User: A leucine in one of the target's loops lies against both a helix and a strand of an 84-residue minibinder. How is the interface arranged around it?

The target is a DUF4382 domain-containing protein from Bacteroidota: MRISNLFGLFVALLLVTGCDDNTEACDEGNKAVITIFNNSLCTPDVSVDGDEIASDMGILSLETVEVDAGNIDVEFDLAFISLCTAFDTSVTVACGDSVYIEFDGL

The starting binder is: GVSLEDRKEAMRKILESVKKFLEEENKKSEVDILIERIFTYTNKNGNTFSKELSFIKKQKKDKDGNIYYYFVSPDGKSEVELPQ

Advisor: That leucine is target L41. All structures and outcomes here come from a structural model, so they are plausible predictions that remain unmeasured.

Binder M11, I14 and L15, on the first helix, surround target L41, while binder K51, on the second strand, hydrogen-bonds to its backbone. Binder L53 and F55 rest against target I59, and binder E81, in a loop, pairs backbone to backbone with target L60. This is our first parent, the best design so far, to which binder mutations are applied.

User: What do M11A, L15I and K19N do?

Advisor: Predicted affinity decreases sharply. In the parent helix, M11 reaches target L41, L83 and L106, L15 lies between target L41 and L60, and K19 hydrogen-bonds to target N39. The mutant cannot be placed reliably. Lost hydrophobic bulk is a plausible cause, but the mutations cannot be judged separately.

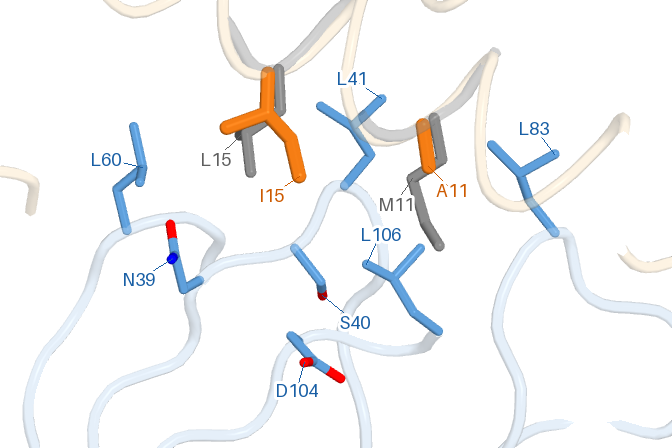
M11A and L15I overlaid on the parent's pose, with old side chains gray, new ones orange, and target residues including L41, L60 and L106 blue. The close-ups each come from a single predicted structure, whose polar contacts are dashed; a bond that most other predictions lack is treated as absent in the text.

User: What about L53Y with P83E?

Advisor: The pair is predicted to be very harmful. Binder L53 originally touches target I59, while binder P83 has no lasting target contact. With no dependable bound structure for the mutant, neither the larger ring nor the added charge can be singled out.

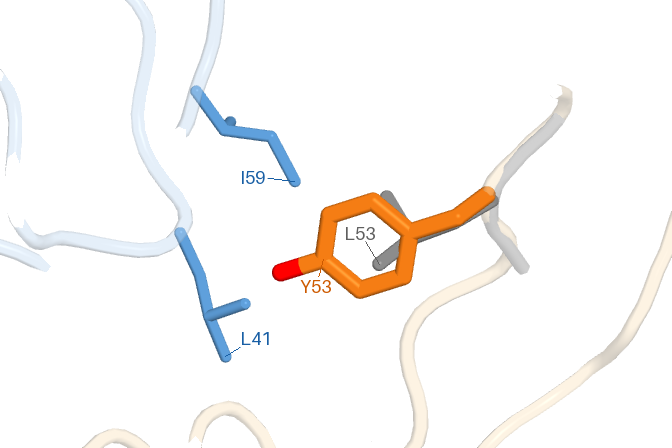
L53Y overlaid on the parent's pose, beside target L41 and I59.

User: And L53Y with M11Q?

Advisor: This is predicted to be harmless, and the parent stays. Binder Q11 keeps target L41 and L106 but gives up methionine's other contacts. Binder Y53 retains target I59 and adds contact with L41, including a hydrogen bond to its backbone, while binder K51 loses its own. Gains and losses may cancel.

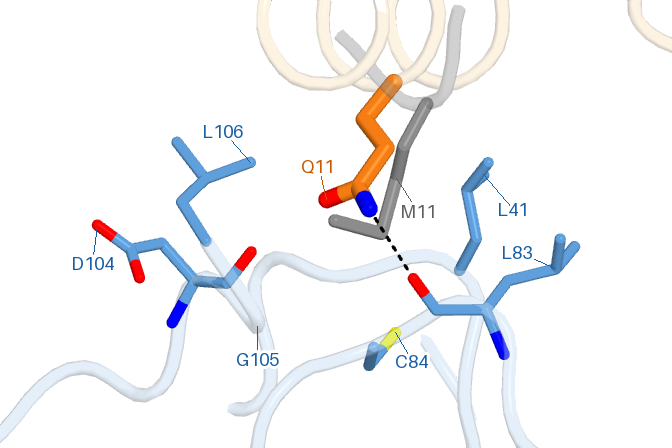
M11Q near target L41, L83 and L106.

User: How does T40S with L53Y fare?

Advisor: The modelled interaction gets much weaker, with no trustworthy placement. Binder T40, on the first strand, has no steady target contact, and tyrosine can replace binder L53 beside target I59 when paired with M11Q. The contacts leave this unexplained, though tyrosine's effect may depend on the surrounding sequence.

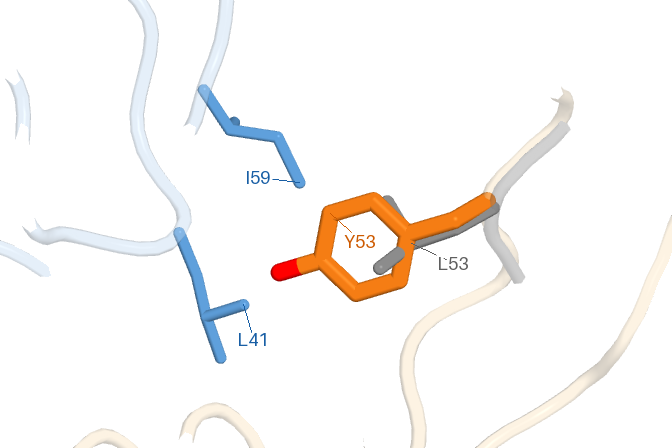
L53Y superimposed on the parent's pose, with target L41 and I59.

User: What happens with K8M and V18N?

Advisor: Predicted affinity decreases greatly, and the binding position becomes uncertain. In the parent helix, K8 lies against target L106, and V18 grazes target L41 and L60. Asparagine is polar and a poor helix former, so it may suit that spot badly, although K8M could also contribute.

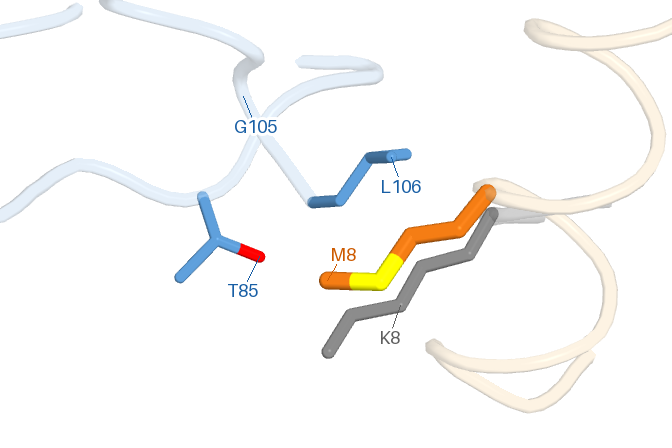
K8M overlaid on the parent's pose, near target T85, G105 and L106.

User: What about R7W and L15W?

Advisor: They are predicted to be strongly harmful. Binder R7, on the helix, originally hydrogen-bonds to the backbone of target S82, and binder L15 fits among target N39, S40, L41 and L60. No reliable complex emerges, perhaps because tryptophan is too bulky for the leucine's space.

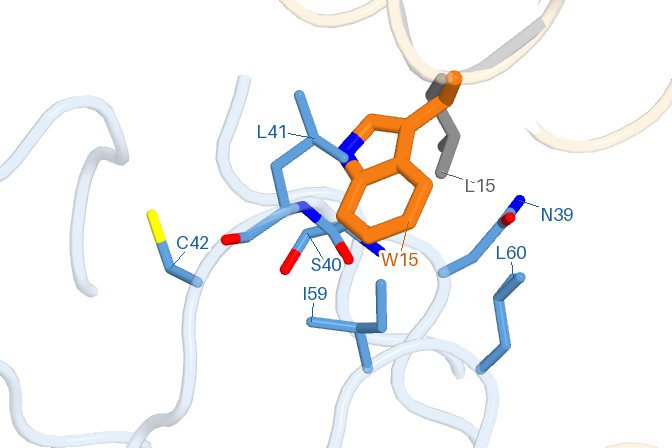
L15W laid onto the parent's pose, among target N39, S40, L41 and L60.

User: And M11Q with E81T?

Advisor: Predicted affinity is essentially unchanged, so neither is adopted. Binder Q11 touches target L41 and L83 and hydrogen-bonds to the L41 backbone, while binder K51 stops doing so. Binder T81 loses glutamate's contact with target L62 but keeps the bond to L60, which uses only backbone atoms.

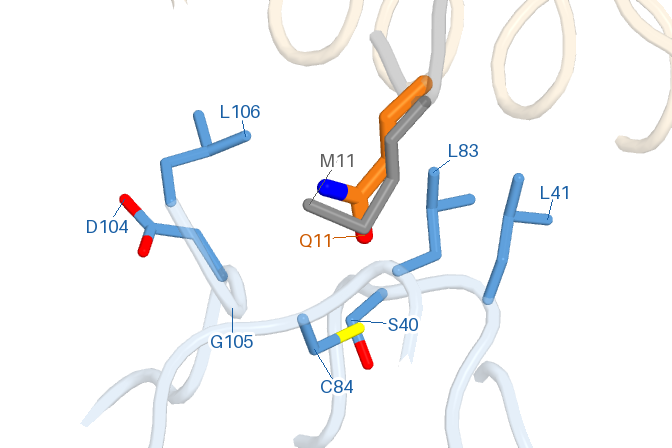
M11Q with target S40, L41, L83 and L106.

User: What do M11L and K19H give?

Advisor: A much weaker modelled interaction, with no convincing bound arrangement. Branched leucine may fit poorly where flexible methionine spans target L41, L83 and L106, and histidine may not reproduce lysine's contacts with target N39 and L60. Either could be responsible.

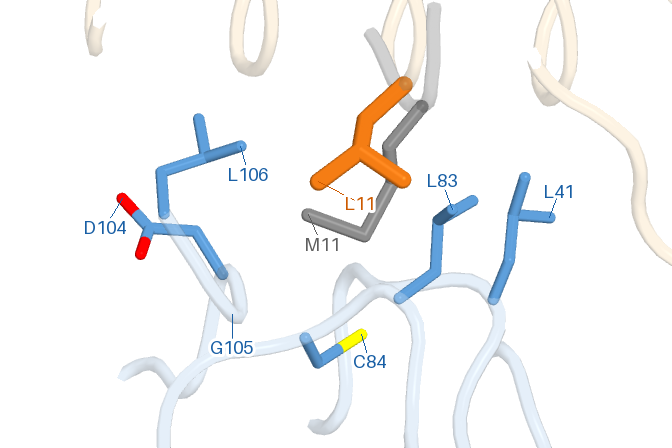
M11L beside target L41, L83 and L106.

User: How about M11Q, K51Q and E81Y?

Advisor: Predicted affinity increases, and this design becomes the parent. Binder Y81 keeps the backbone bond to target L60 and the contact with L62, and also reaches target F37. Binder Q51 preserves the hydrogen bond to target L41 and now rests against it. Binder Q11 covers less than methionine but bonds to the backbone of target L83. An aromatic ring plausibly suits the hydrophobic F37 and L62 patch, though the gain belongs to the combination.

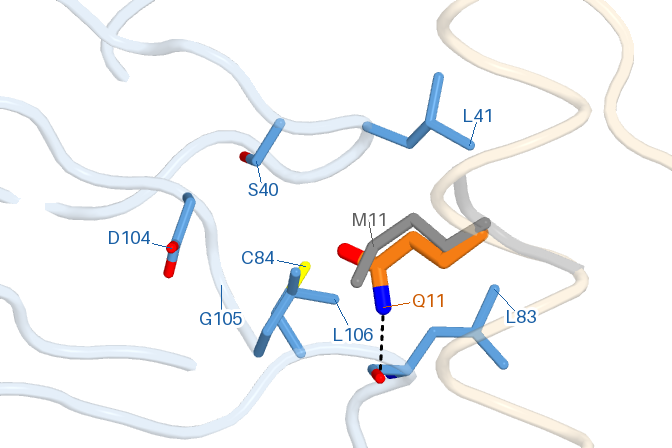
M11Q near target L41, L83 and L106, with the old binder laid onto the new pose.

User: What follows from L15K, E16A and V80A?

Advisor: The modelled interaction gets weaker, and the binder shifts. Its K15 bonds to the backbone of target N39 but loses leucine's contacts with target S40 and L60. Binder A80 only skims target L60, which valine contacts, and position 16 stays out of contact. Binder F49 gains target L83, but binder K19 and F55 lose their partners. Poorer coverage of target I59 and L60 may be the cost.

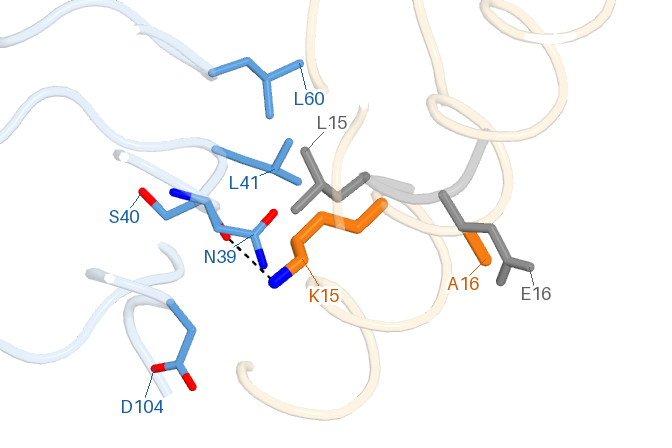
L15K and E16A, with target N39, L41 and L60.

User: And K8M, L53I and E79D?

Advisor: Predicted affinity decreases steeply. Binder M8 still meets target L106, and loop position 79 remains marginal. Binder I53 only brushes target I59, where leucine sits firmly, and binder Q11 loses target L106. Looser packing may explain part of the drop.

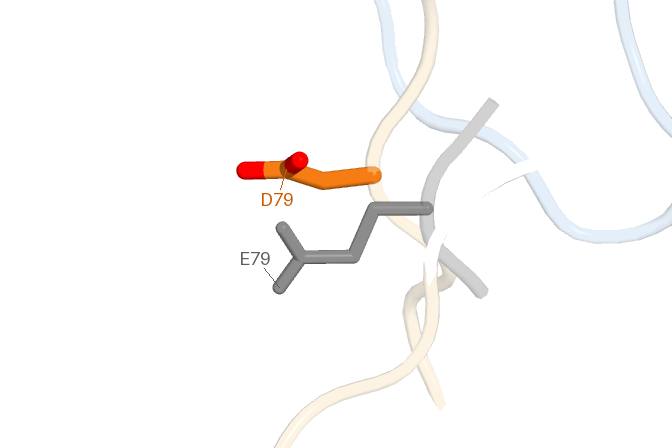
E79D, with no target residue close enough to draw.

User: What do I35L and L53Y do?

Advisor: They are predicted to be helpful, and both enter the parent. Binder Y53 keeps target I59, extends to target L41 and hydrogen-bonds to its backbone. Binder Q51 gives up that bond, and binder V80 loses target L60. Tyrosine's ring and hydroxyl seem suited to a hydrophobic loop with accessible backbone, but its earlier results are mixed. I35L, on the first strand, may matter despite making no steady contact.

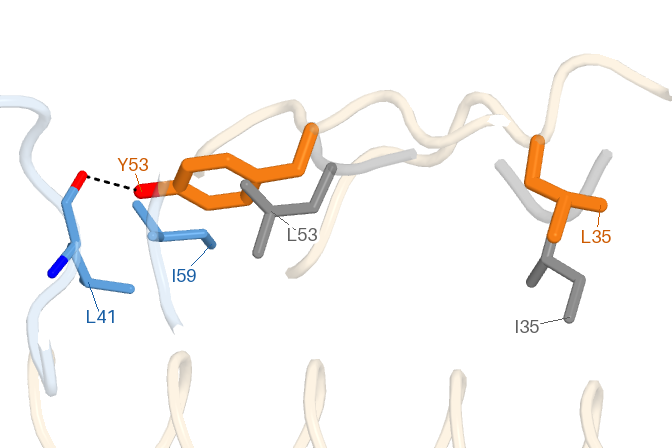
L53Y and I35L, with target L41 and I59.

User: What about K60L and Y81P?

Advisor: The modelled interaction gets far weaker, and the binder moves. Its position 60, on the second strand, stays clear of the target. Binder P81 touches target L6 and L62 but loses target F37 and the backbone bond to L60. Proline lacks both an aromatic ring and a backbone NH, which could explain those losses.

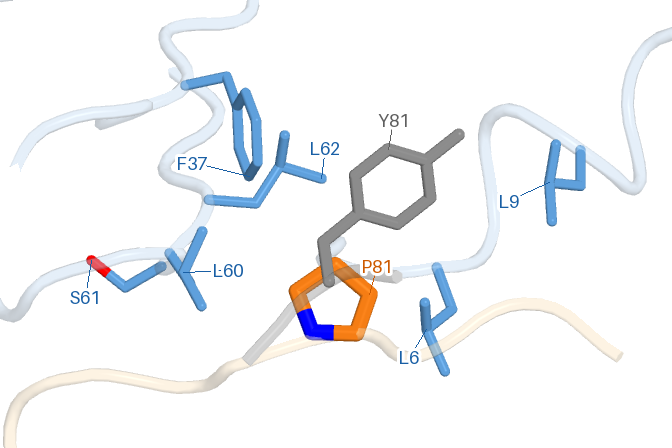
Y81P near target L6, F37, L60 and L62.

User: How do Q11M and K20E fare?

Advisor: Predicted affinity decreases. Binder M11 touches target L41, L83 and C84, but loses target L106 and glutamine's hydrogen bond to the L83 backbone. Helix position 20 has no steady contact either way. Binder V80 regains target L60, while binder F55 loses target I59. The missing bond may matter, though the charge reversal could too.

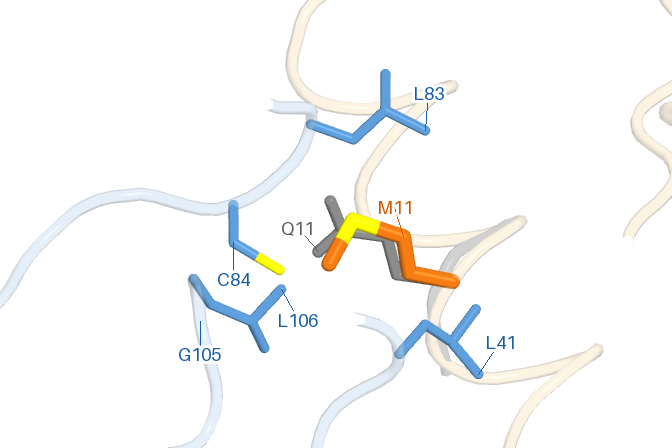
Q11M beside target L41, L83 and C84.

User: And Q11M with Y53L?

Advisor: Restoring these starting residues is predicted to be harmful. Methionine spreads over more of the target and leucine keeps target I59, but the hydrogen bonds to the backbones of target L83 and L41 disappear. Binder S78 also loses its bond to target G58. Extra nonpolar contact apparently fails to compensate.

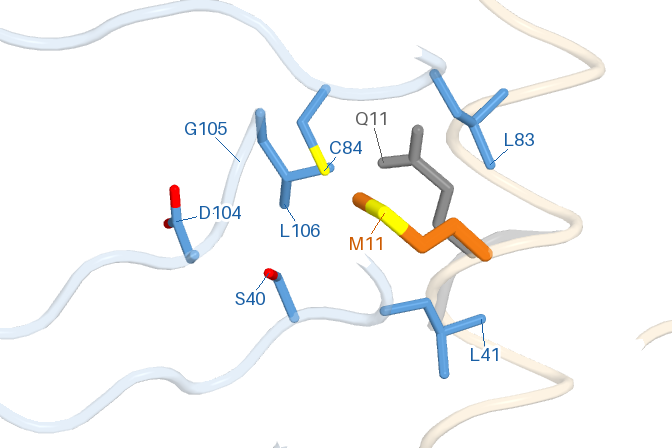
Q11M among target L41, L83, C84, G105 and L106.

User: What happens with Q11I, E79A and Y81A?

Advisor: There is a large decrease in predicted affinity, and the pose changes. Binder I11 keeps target L41 and L106 but loses L83, and binder R12 comes away from target L106. Binder A81 retains the backbone bond but reaches neither target F37 nor L62, while position 79 remains peripheral. That backbone pairing seems unable to make up for lost side-chain contacts.

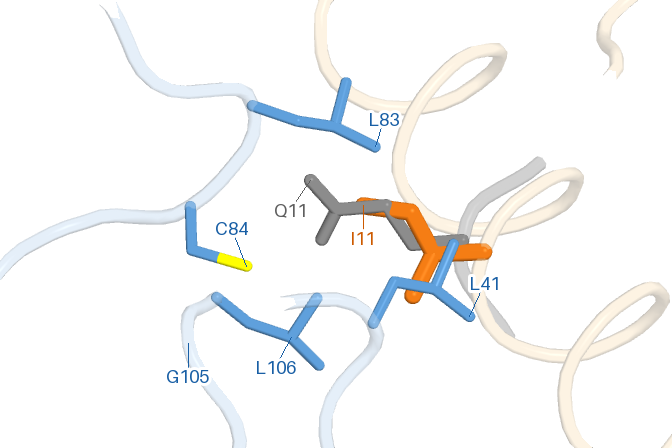
Q11I with target L41, L83 and L106.

User: What about L15H, K60V and E79L?

Advisor: Together they are predicted to be severely harmful, leaving the binding position unresolved. In the parent, K60 and E79 have little or no target contact, whereas L15 nestles against target N39, S40, L41 and L60. Polar histidine in that space is the likeliest cause, though it is not isolated.

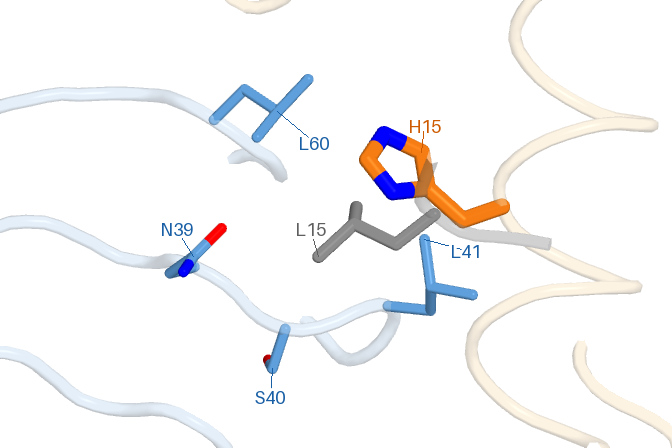
L15H near target N39, S40, L41 and L60.

User: And Q11M, S78Y and Y81R?

Advisor: The modelled interaction gets much weaker. Binder M11 loses the hydrogen bond to target L83. In the binder loop, Y78 lies against target G58 and S61 without serine's bond to G58, and R81 keeps target L60 and L62 but loses F37. These losses probably add up.

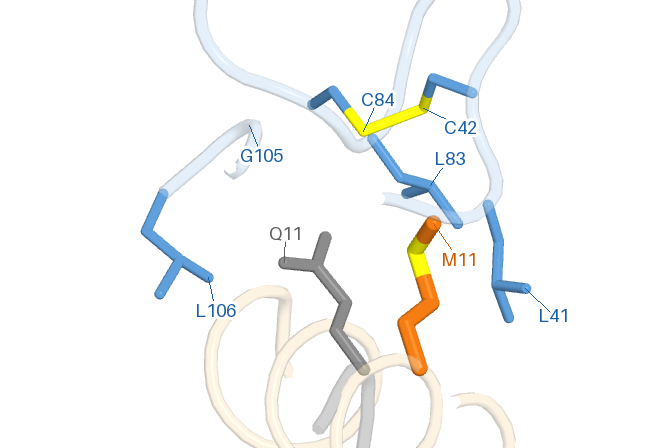
Q11M alongside target L41, L83 and L106.

User: What do R12Y and Q59E do?

Advisor: Predicted affinity increases, and both are kept. Binder Y12, on the helix, loses arginine's contact with target L106, and strand position 59 has no steady contact before or after. Elsewhere, binder L4 and R7 gain target L106, binder Q11 moves its hydrogen bond from target L83 to the N39 backbone, and binder K19 loses its bond to N39. The benefit seems indirect, and the contacts do not establish its cause.

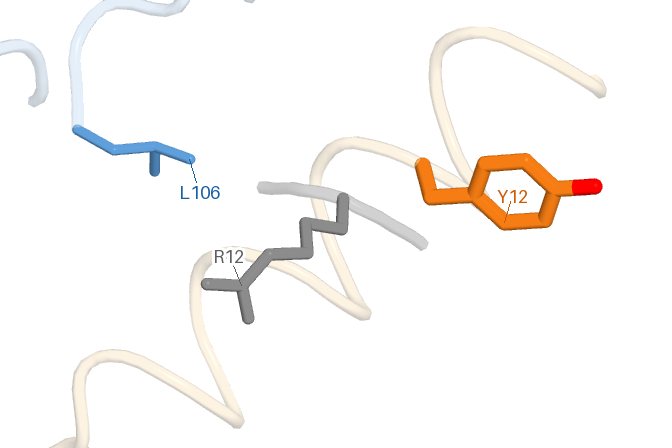
R12Y, with target L106.

User: Which design is best overall?

Advisor: That latest one, whose predicted affinity is far above the start's. It carries M11Q, R12Y, I35L, K51Q, L53Y, Q59E and E81Y.

Its sequence is: GVSLEDRKEAQYKILESVKKFLEEENKKSEVDILLERIFTYTNKNGNTFSQEYSFIKKEKKDKDGNIYYYFVSPDGKSEVYLPQ

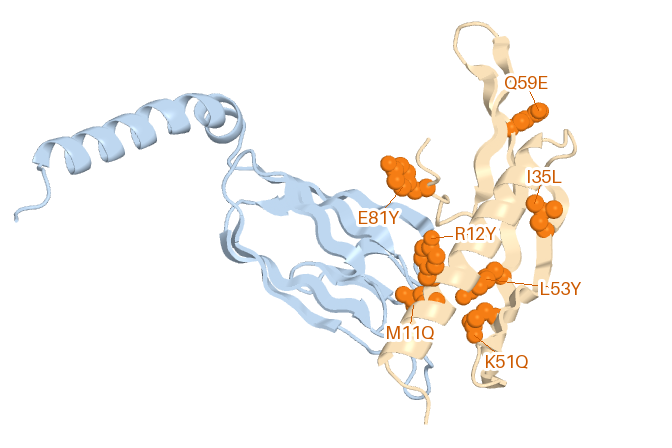
The final complex, with the target pale blue, the binder pale orange, and side chains that differ from the start as orange spheres.

User: What does this target want from a binder?

Advisor: The predictions favor hydrophobic cover for target L41, I59 and L60, combined with hydrogen bonds to loop backbones. Binder I14, L15, V18 and F55 supply much of that cover, helped by K19 and Q51, while binder L4, R7 and K8 meet target L106.

They favor glutamine at binder position 11, where it finally bonds to the backbones of target N39 and D104, and tyrosine at 53, which fares well only in designs that also carry Q11. In the binder loop, they favor a small hydrogen-bonding serine at 78, facing target G58, and an aromatic residue at 81 that covers target F37 and L62 while its backbone pairs with target L60.

They argue against polar or oversized replacements for binder L15, a polar residue at 18, and proline or loss of the ring at 81. Every design changes several residues at once, so these single-position preferences remain inferences.